User: The target is L-rhamnose mutarotase from Actinomycetes.

Target sequence: MRVALHSVLKEGQESGYEREHATVPADLLESLGRAGITNWRIWRSGRHLFHLVDCEDFAATMAALDEDPVNHRWQEFIGAYVDHFETTAGSPVEGSAQMALGEVWELRAQAAQAGGDAG

Starting nanobody, numbered sequentially: QVQLQESGGGLVQAGGSLRLSCAASGNTRNILTMGWYRQAPGKEREFVAGISAFGRTNYADSVKGRFTISRDNAKNTVYLQMNSLKPEDTAVYYCAVSRLMFGIRKGNITYWGQGTQVTVSS

Computed backbone of the complex, before any changes:
Amino acid sequence: MRVALHSVLKEGQESGYEREHATVPADLLESLGRAGITNWRIWRSGRHLFHLVDCEDFAATMAALDEDPVNHRWQEFIGAYVDHFETTAGSPVEGSAQMALGEVWELRAQAAQAGGDAG
Amino acid sequence: QVQLQESGGGLVQAGGSLRLSCAASGNTRNILTMGWYRQAPGKEREFVAGISAFGRTNYADSVKGRFTISRDNAKNTVYLQMNSLKPEDTAVYYCAVSRLMFGIRKGNITYWGQGTQVTVSS
């Protein structure tokens, strides 16, 4: 499955966040793979971060990372840069689906329906 | 901003139970992780229990099996049920919340409560 997320950096932390993500620790890469992540891309616009996470089961992946000491150390460190994650529901969050952005449209999905809509 | 109000502390005999509550108010939209820390006199504040945005609970080894954390999302409230209390559980208990997804590590706490005293007599 593919999950899109939106997070927001603390003011003034933009370049620091990018610097720390130039190369993340090797043990974190191993932890992400063990949790079922097959790819993770992050884009920045100003203080806004947009994530695309490829994984088999996002809820299971988040649960595995929540118990992982390597992830906890990384998140404590990188949390100095991040202000919050946006949610689709009001606070408090009611599970993993509340952070996932709703997909509006996918070209390949429409095109695969036997010639796609010309509209 | 967010205000955190703890309640439910007090004096209890060893072996007894207490239930702590912490209600969040204000701009609570993006609170993701909630938890409890405690601080005994002359000691550093230490993690007790956390509940993630995904419903996963985590406990300090010293309280595992005796304490249960839960949350009521409709009331923006986190609870700590403390059973089989021991004198070494005596501390000020602090509600803590984070706007980040993982764990409730001290460095990632966005807001702290003012604390509620728990005293366990032998």

Expert: All structures and outcomes here are computed predictions, not experimental measurements.

User: What does N108Q do in the binder's CDR3?

Expert: Asn108 hydrogen-bonds to the target's Gln75 backbone and rests against Glu76. Predicted binding is weaker with glutamine. It only grazes both residues, suggesting that the longer amide fits poorly, although binder Asn30 and Arg105 gain contacts.

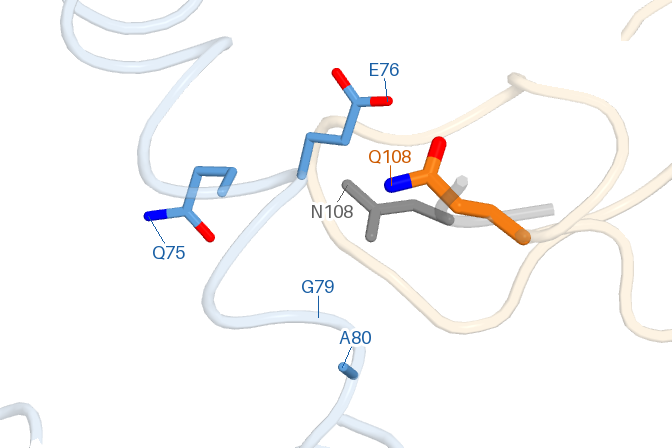
N108Q is shown with the old side chain gray, the new one orange, and target residues including Gln75 and Glu76 blue. Dashes in these pictures mark polar contacts in a single prediction; the description keeps to bonds found in a majority of the models.

User: And R99H, in the same loop?

Expert: Arg99 forms a salt bridge with target Asp83 and lies against His84. Predicted affinity is lower. The model cannot place this design reliably, but the shorter, mostly neutral histidine is probably a poor partner for aspartate.

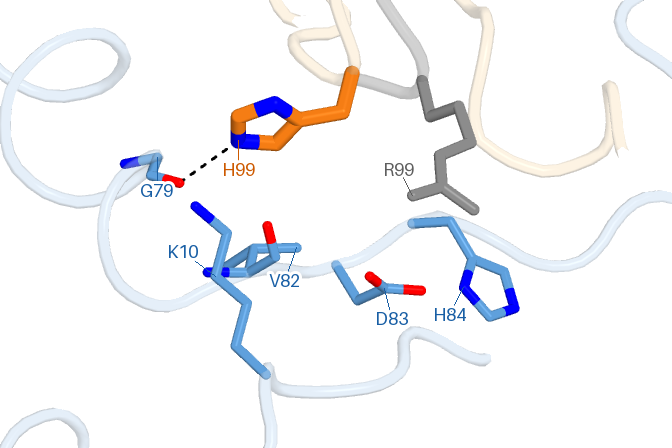
R99H appears beside target Asp83 and His84.

User: What about R56G in CDR2?

Expert: Arg56 touches target Asp66 and forms a salt bridge with Glu67. Predicted binding is improved, and this becomes the working design. Gly56 hydrogen-bonds to Asp66 through its own backbone, while binder Arg29 gains contact with target Ala89. Glycine may let the loop settle against the helix, outweighing the lost charge pair.

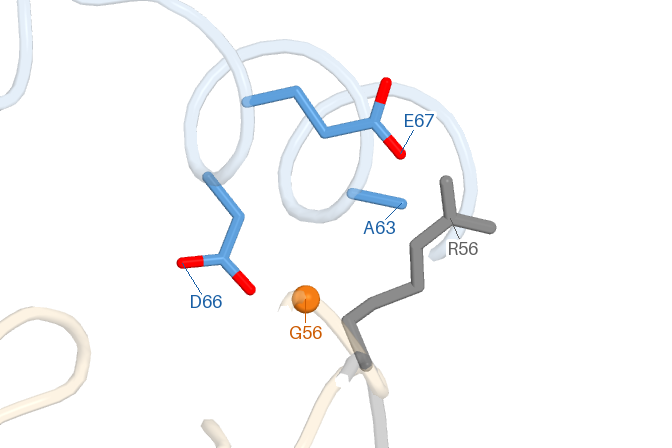
R56G is drawn with target Asp66 and Glu67.

User: How do A53V and N108Q fare together?

Expert: In the working design, CDR2's Ala53 grazes target Ala97, and Asn108 bonds to the target's Gly79 backbone. Predicted binding is much weaker. Val53 meets target Gly95, Gln108 loses the hydrogen bond, and the binder shifts, with its Phe102 leaving target Met62. Added bulk may displace it, though the mutations' shares are unclear.

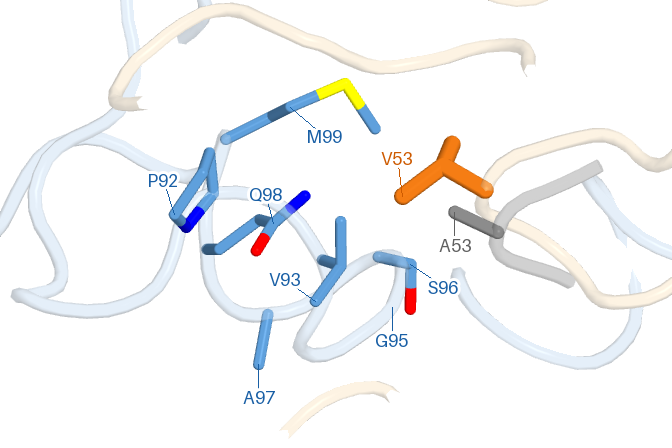
A53V is shown near target Gly95 and Ala97.

User: What happens with M101I in CDR3?

Expert: Met101 nestles against target Met62, Phe85 and Met99. The predicted effect is negative. Isoleucine keeps the latter two contacts but misses Met62, so this hydrophobic patch seems to suit methionine's longer, flexible chain.

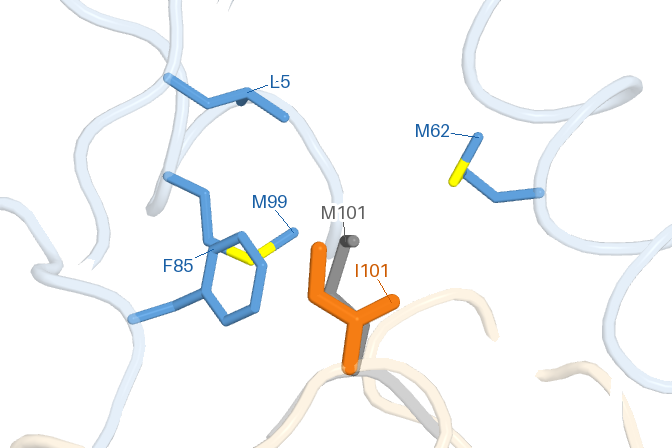
M101I appears among target Met62, Phe85 and Met99.

User: And I31F in CDR1?

Expert: Ile31 has no stable contact with the target. Predicted binding is reduced. Phenylalanine finds none either, and binder Arg29 actually gains a hydrogen bond, so the contacts do not explain this result.

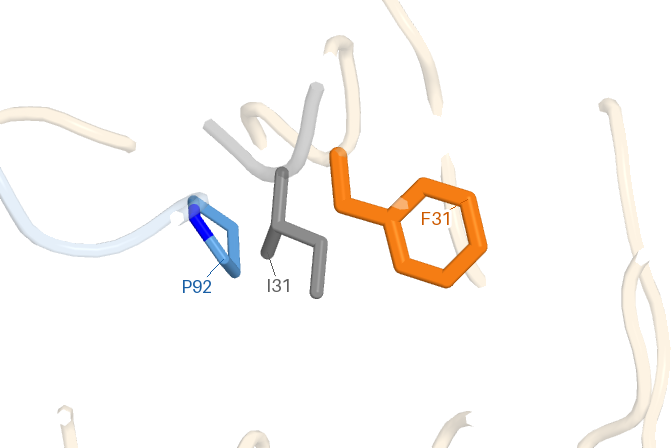
I31F is drawn with target Pro92.

User: What about F102L with N108Q?

Expert: CDR3's Phe102 sits against the target's helical residues Met62, Leu65, Asp66 and Gln75, while Asn108 bonds to target Gly79. By the model, this design is far less likely to bind. No dependable pose emerges. Leucine may underfill the ring's space, but N108Q could also contribute.

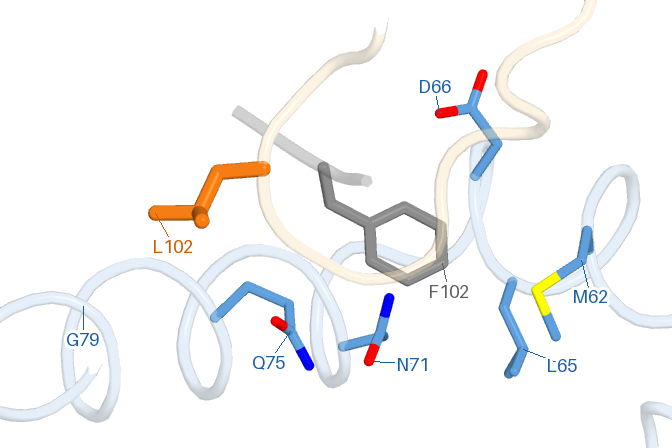
F102L is shown with target Met62, Leu65, Asp66 and Gln75.

User: How does L100R with N108D compare?

Expert: CDR3's Leu100 lies against target Val82 and His84, and Asn108 has its bond to target Gly79. Predicted affinity is lower. Arg100 reaches the target's Gln75 backbone instead, Asp108 only brushes target Lys10 and Gly79, and binder Phe102 loses target Met62. The new bonding apparently does not repay those losses, though neither mutation is isolated.

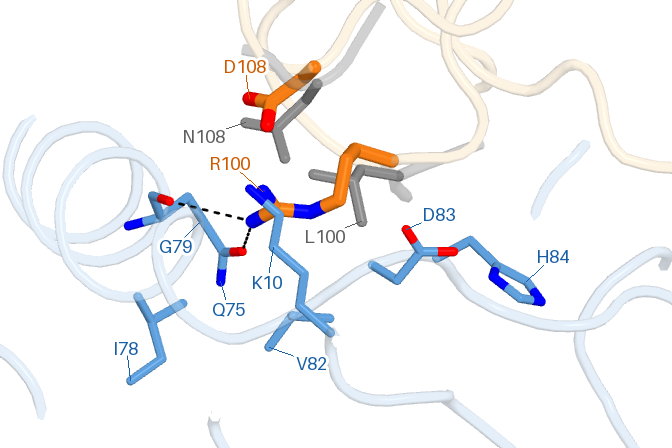
L100R and N108D appear with target Lys10, Gln75, Gly79, Val82 and His84.

User: And R99F with R105S?

Expert: These CDR3 arginines form salt bridges, Arg99 with target Asp83 and Arg105 with target Glu76. Arg99 also bonds backbone to backbone with target Phe85. The pair has a negative predicted effect. Phe99 still touches target His84 and Ser105 target Glu76, but both bridges and the backbone bond disappear. Contact alone probably cannot replace charge pairing on this acidic surface.

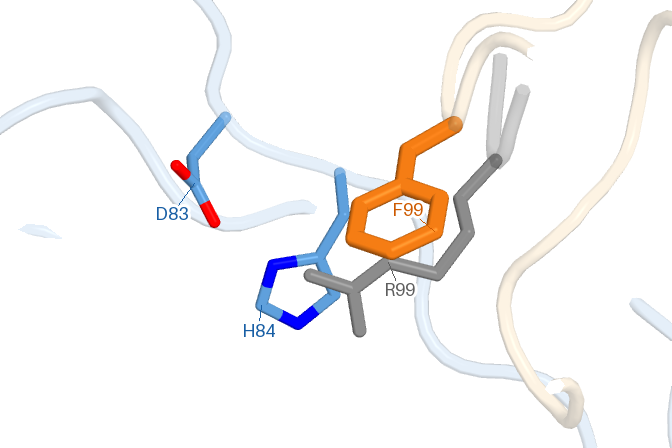
R99F is drawn beside target Asp83 and His84.

User: What does R29S do in CDR1?

Expert: Arg29 leans on target Ala89, and its backbone hydrogen-bonds to target Thr87. Predicted binding is greatly reduced. Serine holds neither contact, suggesting that the long side chain helps position CDR1 against this target loop.

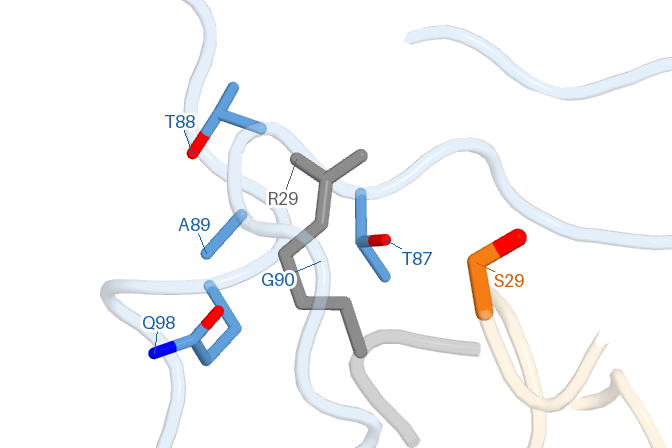
R29S is shown near target Thr87 and Ala89.

User: What about R29L with F102T?

Expert: Arg29 contacts that same loop, while Phe102 spans the target's helical patch around Met62 and Leu65. Predicted affinity is far lower. The binder's placement is uncertain. Shortening both side chains may loosen separate anchors, with threonine offering much less hydrophobic surface than phenylalanine.

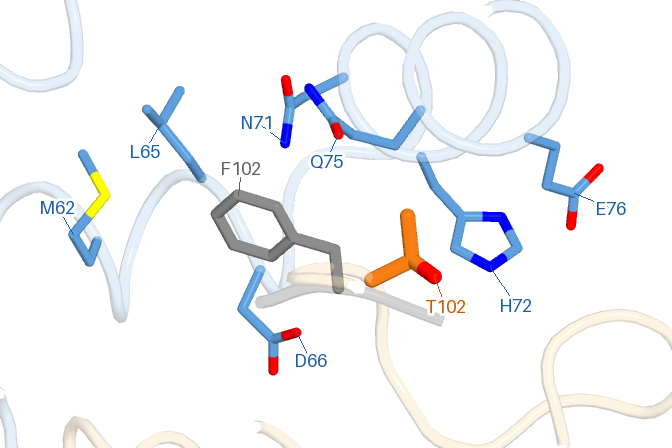
F102T appears with target Met62, Leu65, Asp66 and Gln75.

User: How do L100F and R105K fare?

Expert: Leu100 touches target Val82 and His84, and Arg105 pairs with target Glu76. The model makes this design much less likely to bind. It gives no reliable contacts to inspect. The rigid ring may crowd the site, or lysine may lack arginine's hydrogen-bonding reach despite keeping its charge.

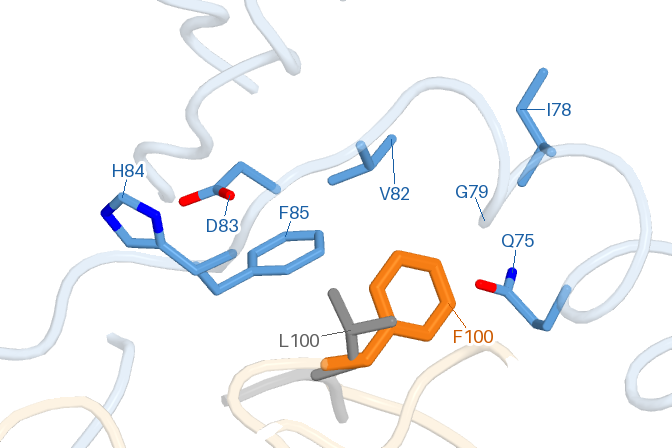
L100F is drawn with target Val82, Asp83 and His84.

User: And N30F with R99W?

Expert: CDR1's Asn30 only skims target Thr87, whereas Arg99 engages the target strand from Asp83 to Phe85. The predicted effect is strongly negative. The pose is unresolved. Losing arginine's charge would fit the other replacements at 99, but either bulky ring could also interfere.

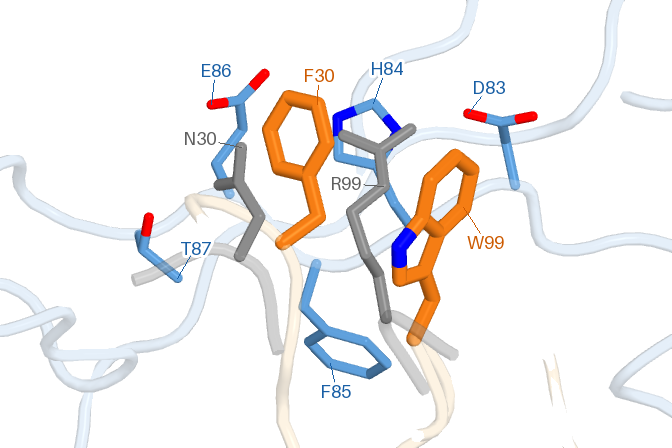
R99W and N30F are shown along target Asp83 through Thr87.

User: What happens with G56F and R105N?

Expert: The Gly56 backbone bonds to target Asp66, and Arg105 bridges to target Glu76. Predicted binding is far weaker. With no trustworthy pose, crowding near Asp66 and loss of the salt bridge both remain plausible causes.

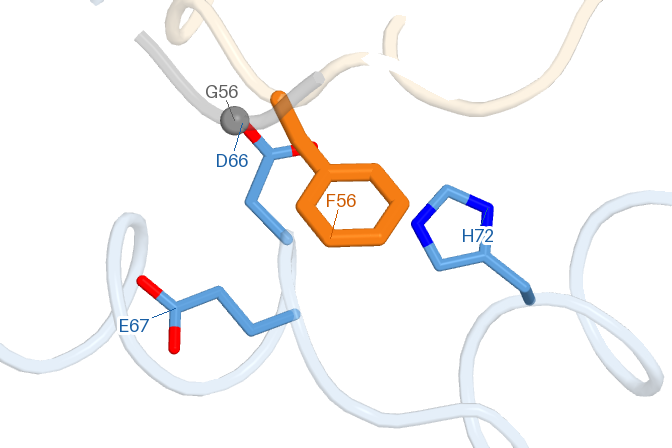
G56F appears near target Asp66, Glu67 and His72.

User: What about L100E?

Expert: Leu100 rests on target Val82 and His84, which flank Asp83. Glutamate gives much lower predicted affinity. The model settles on no clear arrangement, but a negative charge beside Asp83 would probably be repelled and costly to bury.

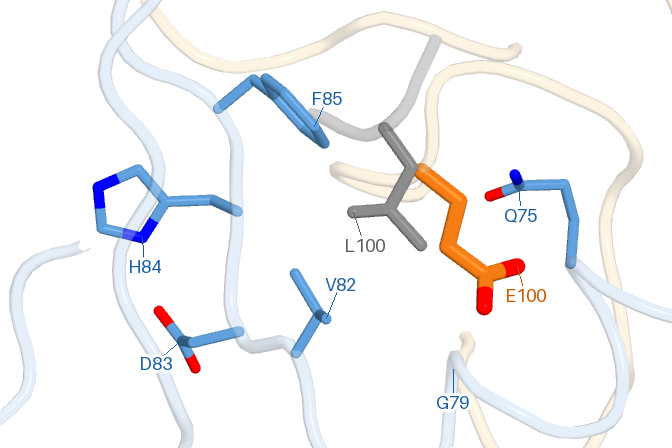
L100E is drawn beside target Val82, Asp83 and His84.

User: And L100Q with G103V?

Expert: Leu100 has those same contacts, while CDR3's Gly103 has no lasting contact with the target. Predicted binding is much stronger, and both mutations join R56G in the working design. Gln100 hydrogen-bonds to the backbone of target Val82 and Asp83, and Val103 fits against target His72, Gln75 and Glu76. Binder Phe54 also gains contact with target Asp66, and binder Gly107 bonds to target Lys10. A neutral amide seems to suit the exposed backbone while valine covers unused helix surface, but neither can take the credit alone.

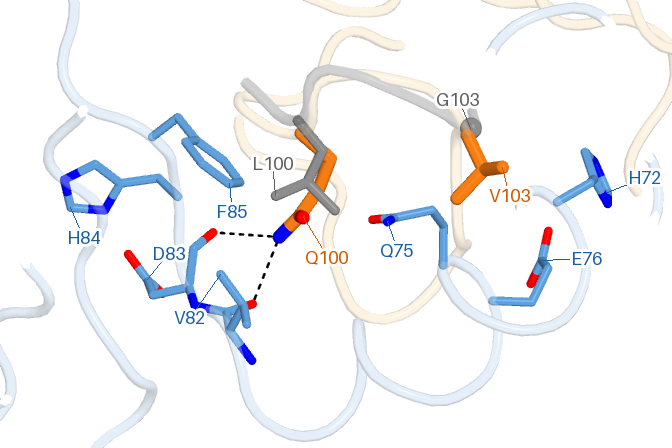
L100Q and G103V are shown with target His72, Gln75, Glu76, Val82 and Asp83.

User: What does R105N do by itself?

Expert: Arg105 now forms a salt bridge with target Glu76, bonds to the Glu76 and Gly79 backbones and touches Ala80, though it lies near the target's positive Lys10. Predicted binding is sharply reduced. Asn105 scarcely reaches Glu76, and binder Asn108 loses a bond to the target's Val82 backbone. Arginine's network apparently outweighs any repulsion from Lys10.

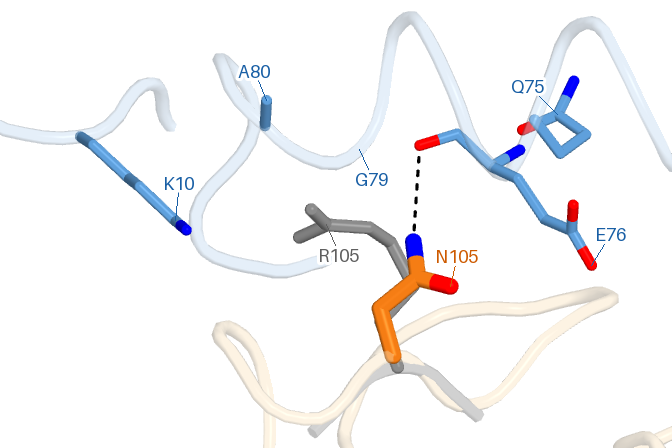
R105N appears with target Lys10, Glu76, Gly79 and Ala80.

User: Which design is best overall?

Expert: The one carrying R56G, L100Q and G103V, with a confidently modelled interface and much stronger predicted binding than the start.

Its sequence: QVQLQESGGGLVQAGGSLRLSCAASGNTRNILTMGWYRQAPGKEREFVAGISAFGGTNYADSVKGRFTISRDNAKNTVYLQMNSLKPEDTAVYYCAVSRQMFVIRKGNITYWGQGTQVTVSS

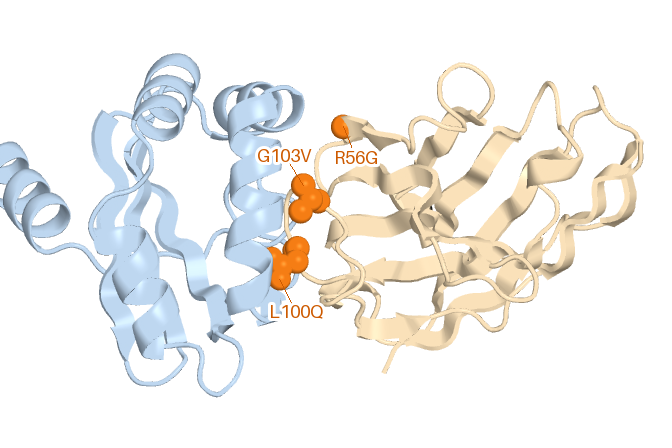
The whole complex shows the target in pale blue and the binder in pale orange, with orange spheres marking R56G, L100Q and G103V.

User: What does this target want from a binder?

Expert: The predictions favor a CDR3 with a hydrophobic center and polar edges. Binder Met101 supplies a flexible chain for target Phe85 and Met99, and Phe102 a ring for the helical patch at Met62 and Leu65, though Phe102 is only ever mutated alongside another residue. Arginines at 99 and 105 meet the target's acids, Glu86 and Glu76 respectively in the best design. A neutral amide at 100 and a small hydrophobic residue at 103 are favored as a pair.

Outside CDR3, the predictions favor arginine at 29 against the target's Thr87 loop and glycine at 56 beside target Asp66. They argue against a negative charge at 100, short side chains at 29 or 105, replacing Arg99, isoleucine at 101, phenylalanine at 31, and lengthening Asn108 to glutamine.